# Changing a minibinder against a Bartonella DUF1376 protein

The target was a DUF1376 domain-containing protein from Bartonella grahamii.

Target sequence: MSGTDKMISEQRGGYITLLVCMYDKKAPIKEDFQTLARVCHCSQKKFAAIVEYLTQNNKLLQTDKGLWNARVEKELKEATWHKHREDKENVQ

Starting binder: VKKKLTAAEKFDILELKTQKALLDYYKGKISKKEKKKKLKKIGYKIVKVLIELMKEEGNLSEKEIEERANTIASLFYVLKSPYVKKLLKQ

Predicted starting complex, target first:
Amino acid sequence: MSGTDKMISEQRGGYITLLVCMYDKKAPIKEDFQTLARVCHCSQKKFAAIVEYLTQNNKLLQTDKGLWNARVEKELKEATWHKHREDKENVQ
Amino acid sequence: VKKKLTAAEKFDILELKTQKALLDYYKGKISKKEKKKKLKKIGYKIVKVLIELMKEEGNLSEKEIEERANTIASLFYVLKSPYVKKLLKQ
Repeated sequence: MSGTDKMISEQRGGYITLLVCMYDKKAPIKEDFQTLARVCHCSQKKFAAIVEYLTQNNKLLQTDKGLWNARVEKELKEATWHKHREDKENVQ
Repeated sequence: VKKKLTAAEKFDILELKTQKALLDYYKGKISKKEKKKKLKKIGYKIVKVLIELMKEEGNLSEKEIEERANTIASLFYVLKSPYVKKLLKQ
């Protein structure tokens, strides 16, 4: 079932796993491919290929602090800004 | 234009619902307990769709499908191994 939409089940499983971890941690995920590959039940070589695919398709960012996502960053920053504004109004 | 959603399209919708639930928790709109409840409801659906995708691809053994499905089930607080085994028999 591969085609122009490009993501197979393995890539989707890895993607959703990384997203949940990023939201839970509120920070990039350390690039411990041995551990991450074990969590995803694939080889380290296959996990590295998943990361490469997701990065090439702008689903994932590789940063010096680890694996990240631009949308997660945007959503968390917007949520932090909204909370800050509410706290300021409540203090008044 | 297809009227019926593919498994991939269903997954994409469920992924967005997952992110919304996580973000609602972060924003303080729902409690941690409510986040877990919402993720569990989504989790039953996302595990089913992922198994459908893995079966359609046909490159994994039943054991490999079960292991990957259980990992996702655990992530979404769907902690009952019998659910995944039931889906594999459908």

All structures and binding outcomes here were predicted by computer rather than measured.

## L22R/Y26E/K27A

On the binder's first helix, L22 lay against target V20 and Y23, and K27 against target A79. Binder Y26 contacted target K26, L76 and A79 and hydrogen-bonded to T80.

The mutant was expected to be a weaker binder than the starting design. R22 and E26 formed salt bridges with target D24 and K26, but the T80 bond and most contact with A79 disappeared. The new charge pairs may not have repaid the lost packing.

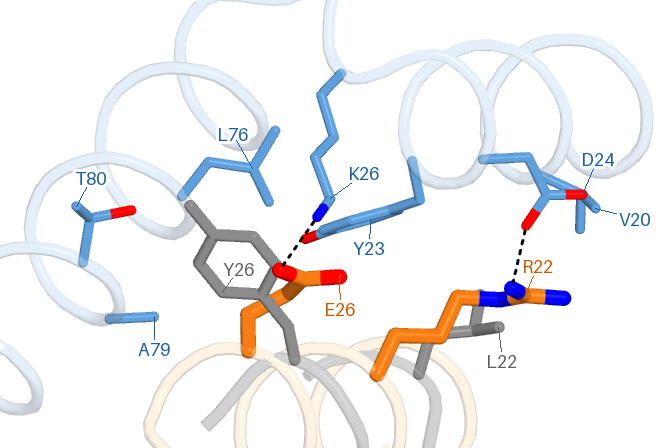
Y26E and L22R near target Y23, D24, K26 and L76, with old side chains gray, new ones orange and target residues blue. Only one of the repeated predictions is pictured each time, with dashes for its possible hydrogen bonds; the text follows the consensus of the predictions, so the two can differ.

## I46V

I46, on the binder's second helix, only grazed target I16. Predicted binding stayed about the same. The shorter valine made no steady target contact, suggesting that this touch mattered little.

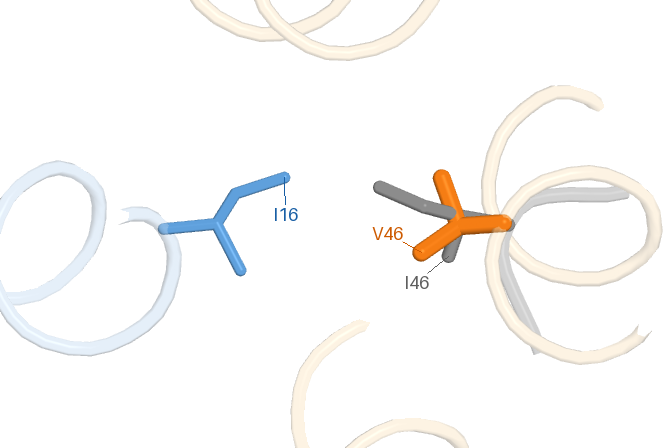
I46V beside target I16.

## D12S/L23V

Binder D12 formed a salt bridge with target R12, and binder L23 rested on target E75. The pair left expected binding essentially unchanged. Serine gave up the bridge, which therefore seemed dispensable, while valine contacted target Y23 and E75.

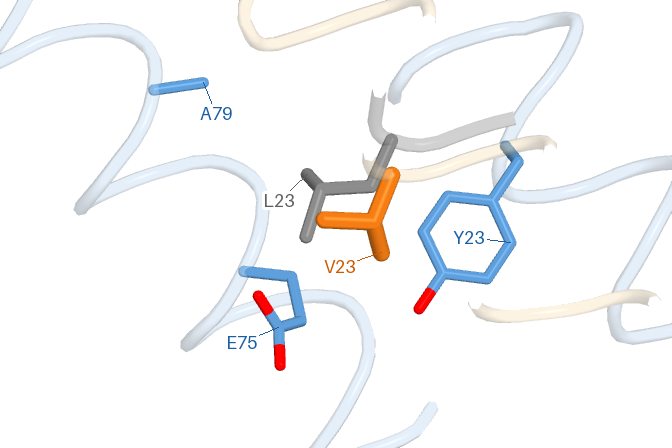
L23V near target Y23, E75 and A79.

## R68M

From the binder's third helix, R68 made a salt bridge with target E10 and a hydrogen bond to the H41 backbone. The mutant was expected to bind about as well as the start. Methionine lost both polar links but still lay against E10, so packing may have sufficed.

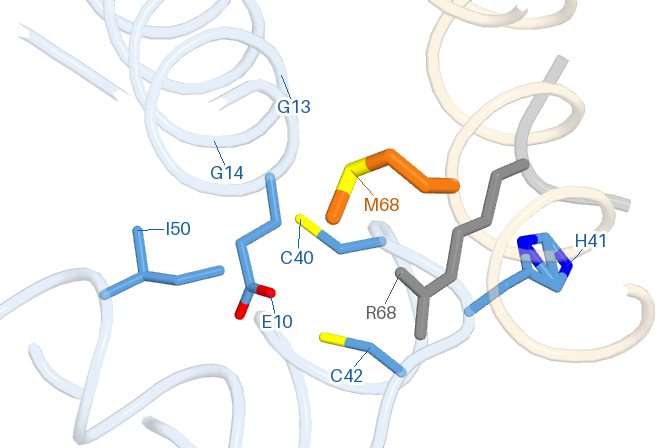
R68M near target E10, C40 and H41.

## F11R

F11, on the binder's first helix, sat against target R12 and I16. With arginine there, the design was expected to be a far weaker binder. The complex could not be modelled confidently, so the new contacts were unknown. Plausibly, a positive charge was a poor substitute for a ring between a target arginine and a hydrophobic isoleucine.

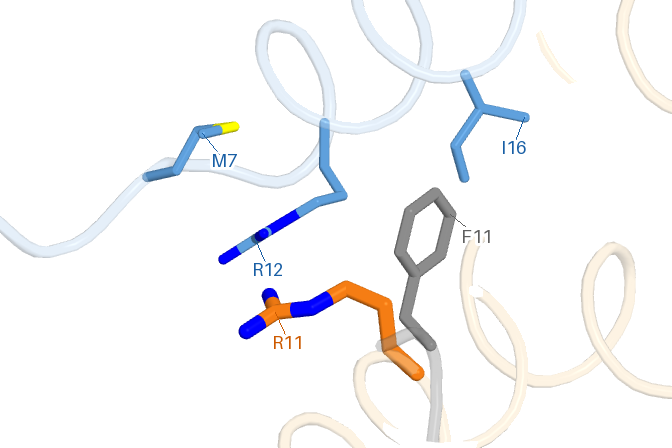
F11R with target M7, R12 and I16.

## A8E

Binder A8 scarcely reached target R12. The change made no real difference to predicted binding. Glutamate leaned on R12, but the opposite charges formed no salt bridge.

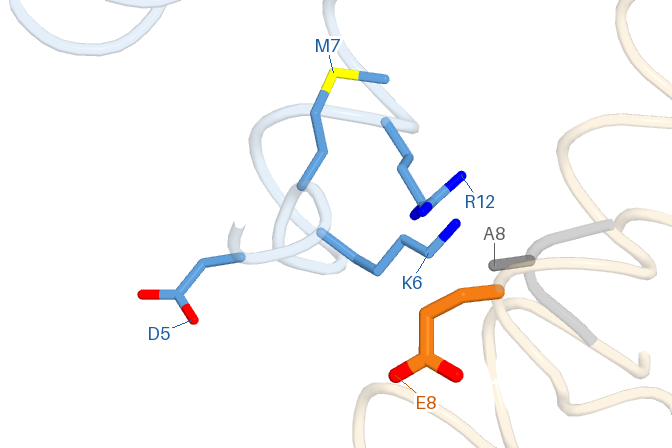
A8E near target M7 and R12.

## L53M

L53, on the binder's second helix, brushed target S9 and R12. Expected binding again held level. Flexible methionine settled more closely against both, contact that apparently added little.

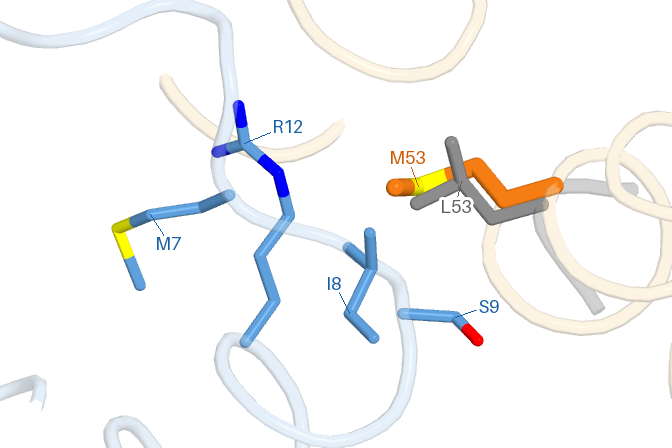
L53M beside target S9 and R12.

## L16E/L22F/R68K

Binder L16 hardly touched target R71, and binder L22 lay on target V20 and Y23. Binder R68 engaged target E10 and H41.

This mutant was expected to be a stronger binder and became the current lead. E16 formed a salt bridge with target R71, and the F22 ring extended its packing to target D24. K68 kept the E10 bridge and hydrogen-bonded to the backbones of both target C40 and H41. Any of the three could have helped.

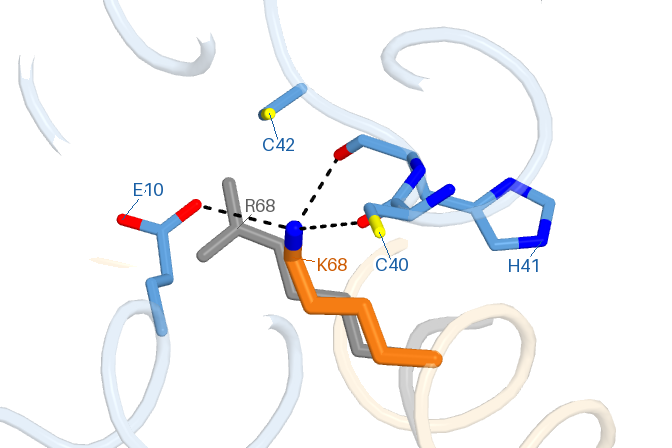
R68K with target E10, C40 and H41.

## Q19S/F22V

In the current lead, binder Q19 contacted target L19 and hydrogen-bonded to target Y23 and R71. Binder F22 covered target V20, Y23 and D24.

Shrinking both gave what was expected to be a weaker binder. Each new side chain reached only target Y23, and the thinner packing probably explained the loss.

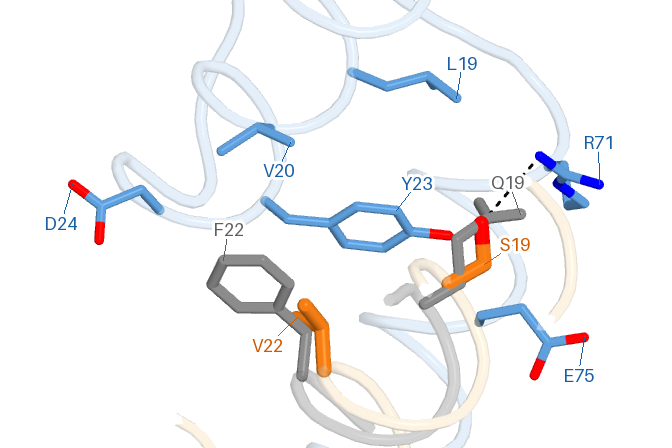
Q19S and F22V near target L19, V20, Y23, D24 and R71.

## E16K/K68Y

Binder E16 and K68 made salt bridges with target R71 and E10, respectively. A weaker binder than the current lead was expected. K16 had no steady target contact, while Y68 hydrogen-bonded to the target backbone at E10 and G14. Both bridges were gone, and putting a positive charge near R71 may also have hurt.

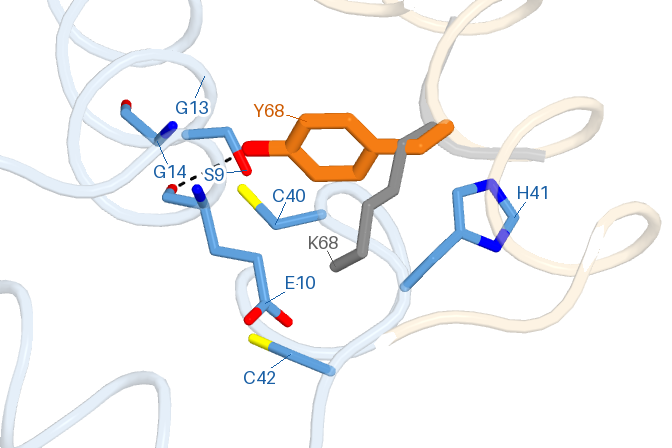
K68Y among target E10, G13, G14 and C40.

## Y26W/E57L/I72L

Binder Y26 contacted target Y23, K26, E75 and L76. Binder E57 hydrogen-bonded to target S9, and binder I72 skimmed target G13, I16 and T17.

Predicted binding was comparable to the current lead's. Tryptophan covered the same four residues, suggesting that another ring could serve. L57 traded the S9 bonds for contact with target K6, and L72 only grazed target I16.

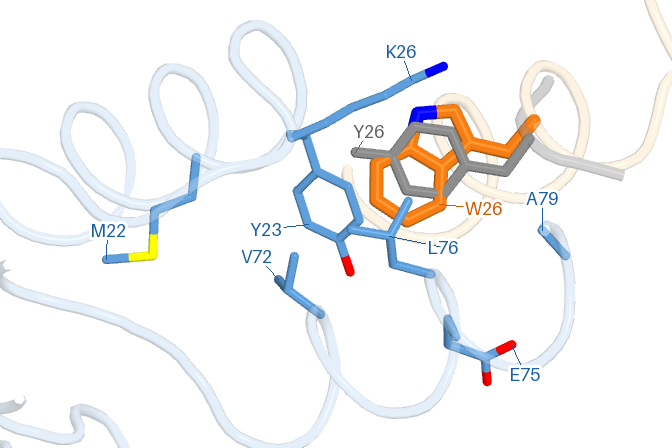
Y26W against target Y23, K26, E75 and L76.

## L23I

Binder L23 rested on target E75. With isoleucine, the design was expected to be a stronger binder, and it became the current lead.

I23 also rested on E75, so its own contacts did not explain the gain. Binder E15 and T18 regained packing on target I16, perhaps because the helix sat slightly differently.

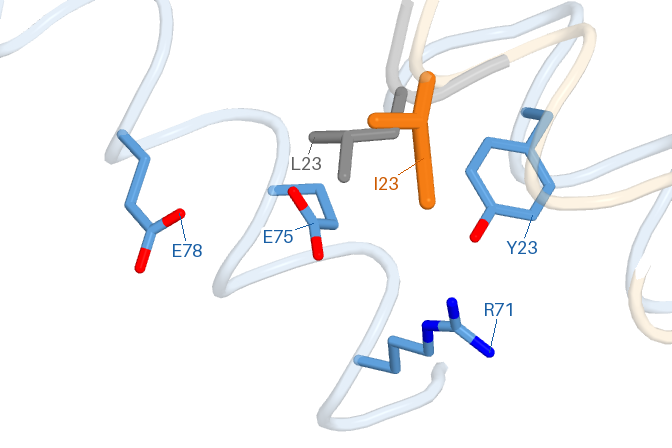
L23I near target Y23, E75 and E78.

## Q19G

Binder Q19 lay against target L19, Y23 and R71, hydrogen-bonding to Y23. Removing its side chain left expected binding much the same.

Glycine hardly reached target Y23, and binder E15 replaced E16 as the partner of target R71. This tolerance hinted that F22V had been the costlier half of Q19S/F22V, though the backgrounds differed.

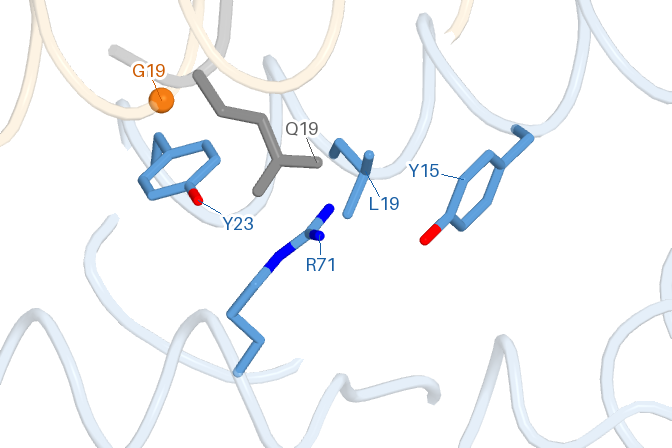
Q19G near target L19, Y23 and R71.

## L60Y/L75V

L60, in a binder loop, had no steady target contact, while L75 on the third helix touched target T17. Together the changes were expected to make a stronger binder, which took over as the current lead.

Y60 hydrogen-bonded to target S9, and V75 contacted target T17 and V20. Binder T71, Y77 and Y83 gained hydrogen bonds to target V39, D24 and R38, respectively. The smaller valine may have let the helix settle closer, but neither change was tested alone.

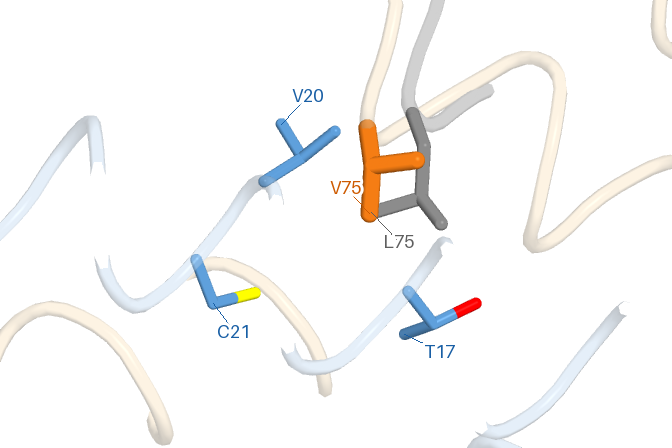
L75V beside target T17, V20 and C21.

## Y26K/K68H

Binder Y26 packed against target Y23, K26 and L76. Binder K68 paired with target E10 and hydrogen-bonded to the C40 and H41 backbones.

The mutant was expected to be a weaker binder. The new lysine sat near the like charge of target K26, and histidine only brushed E10, C40 and H41. Since R68M had been tolerated, replacing the ring at 26 seemed the likelier cause.

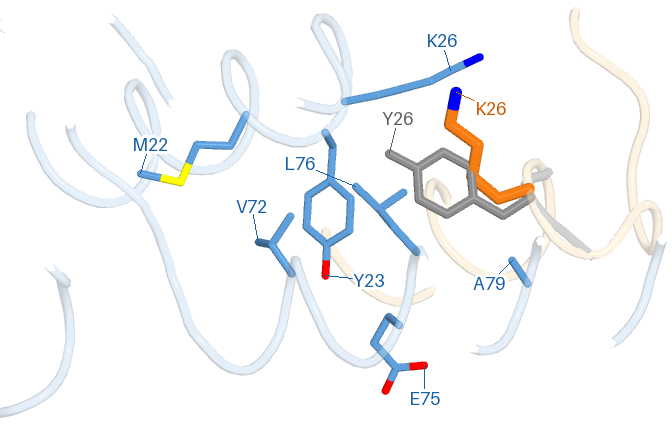
Y26K near target Y23, K26 and L76.

## E15I/T71N

Binder E15 hydrogen-bonded to target Y15 and touched I16. Binder T71 hydrogen-bonded to target H41 and the V39 backbone.

Here too, a weaker binder was expected. Isoleucine kept the packing but could not bond to Y15, and asparagine kept the V39 bond but lost the one to H41. Either missing bond might have mattered.

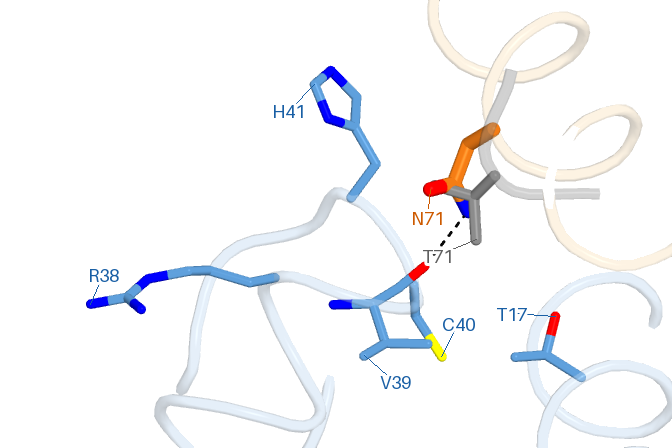
T71N near target V39, C40 and H41.

## The final design

The best design carried L16E/L22F/L23I/L60Y/R68K/L75V and was expected to be a far stronger binder than the start.

Final binder: VKKKLTAAEKFDILEEKTQKAFIDYYKGKISKKEKKKKLKKIGYKIVKVLIELMKEEGNYSEKEIEEKANTIASVFYVLKSPYVKKLLKQ

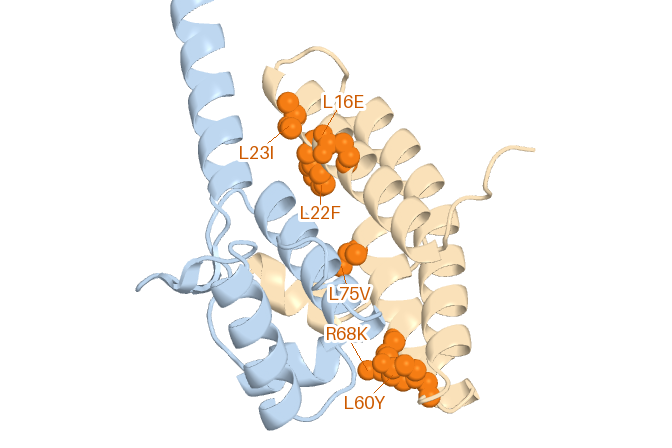
The final complex, with the target pale blue, the binder pale orange and side chains that differ from the start as orange spheres.

## What this target wants

The predictions favored rings along the binder's first helix: F11 against target R12 and I16, F22 over target V20 and Y23, and tyrosine or tryptophan at 26 beside target K26 and L76. Isoleucine was preferred to leucine at binder position 23. The clearest single changes were that one and F11R, as most other evidence came from combinations.

Around these, the predictions favored binder E16 facing target R71, K68 facing target E10, compact V75 against target T17 and V20, and Y60 reaching target S9. They also supported keeping the hydrogen bonds of binder E15 and T71. Binder positions 8, 12, 19, 46 and 53 tolerated substitutions.

The predictions argued against arginine at binder position 11 and, less directly, against charges at 22 or 26, a small residue at 22, or lysine at 16. Trading hydrophobic packing for new salt bridges did not improve predicted binding.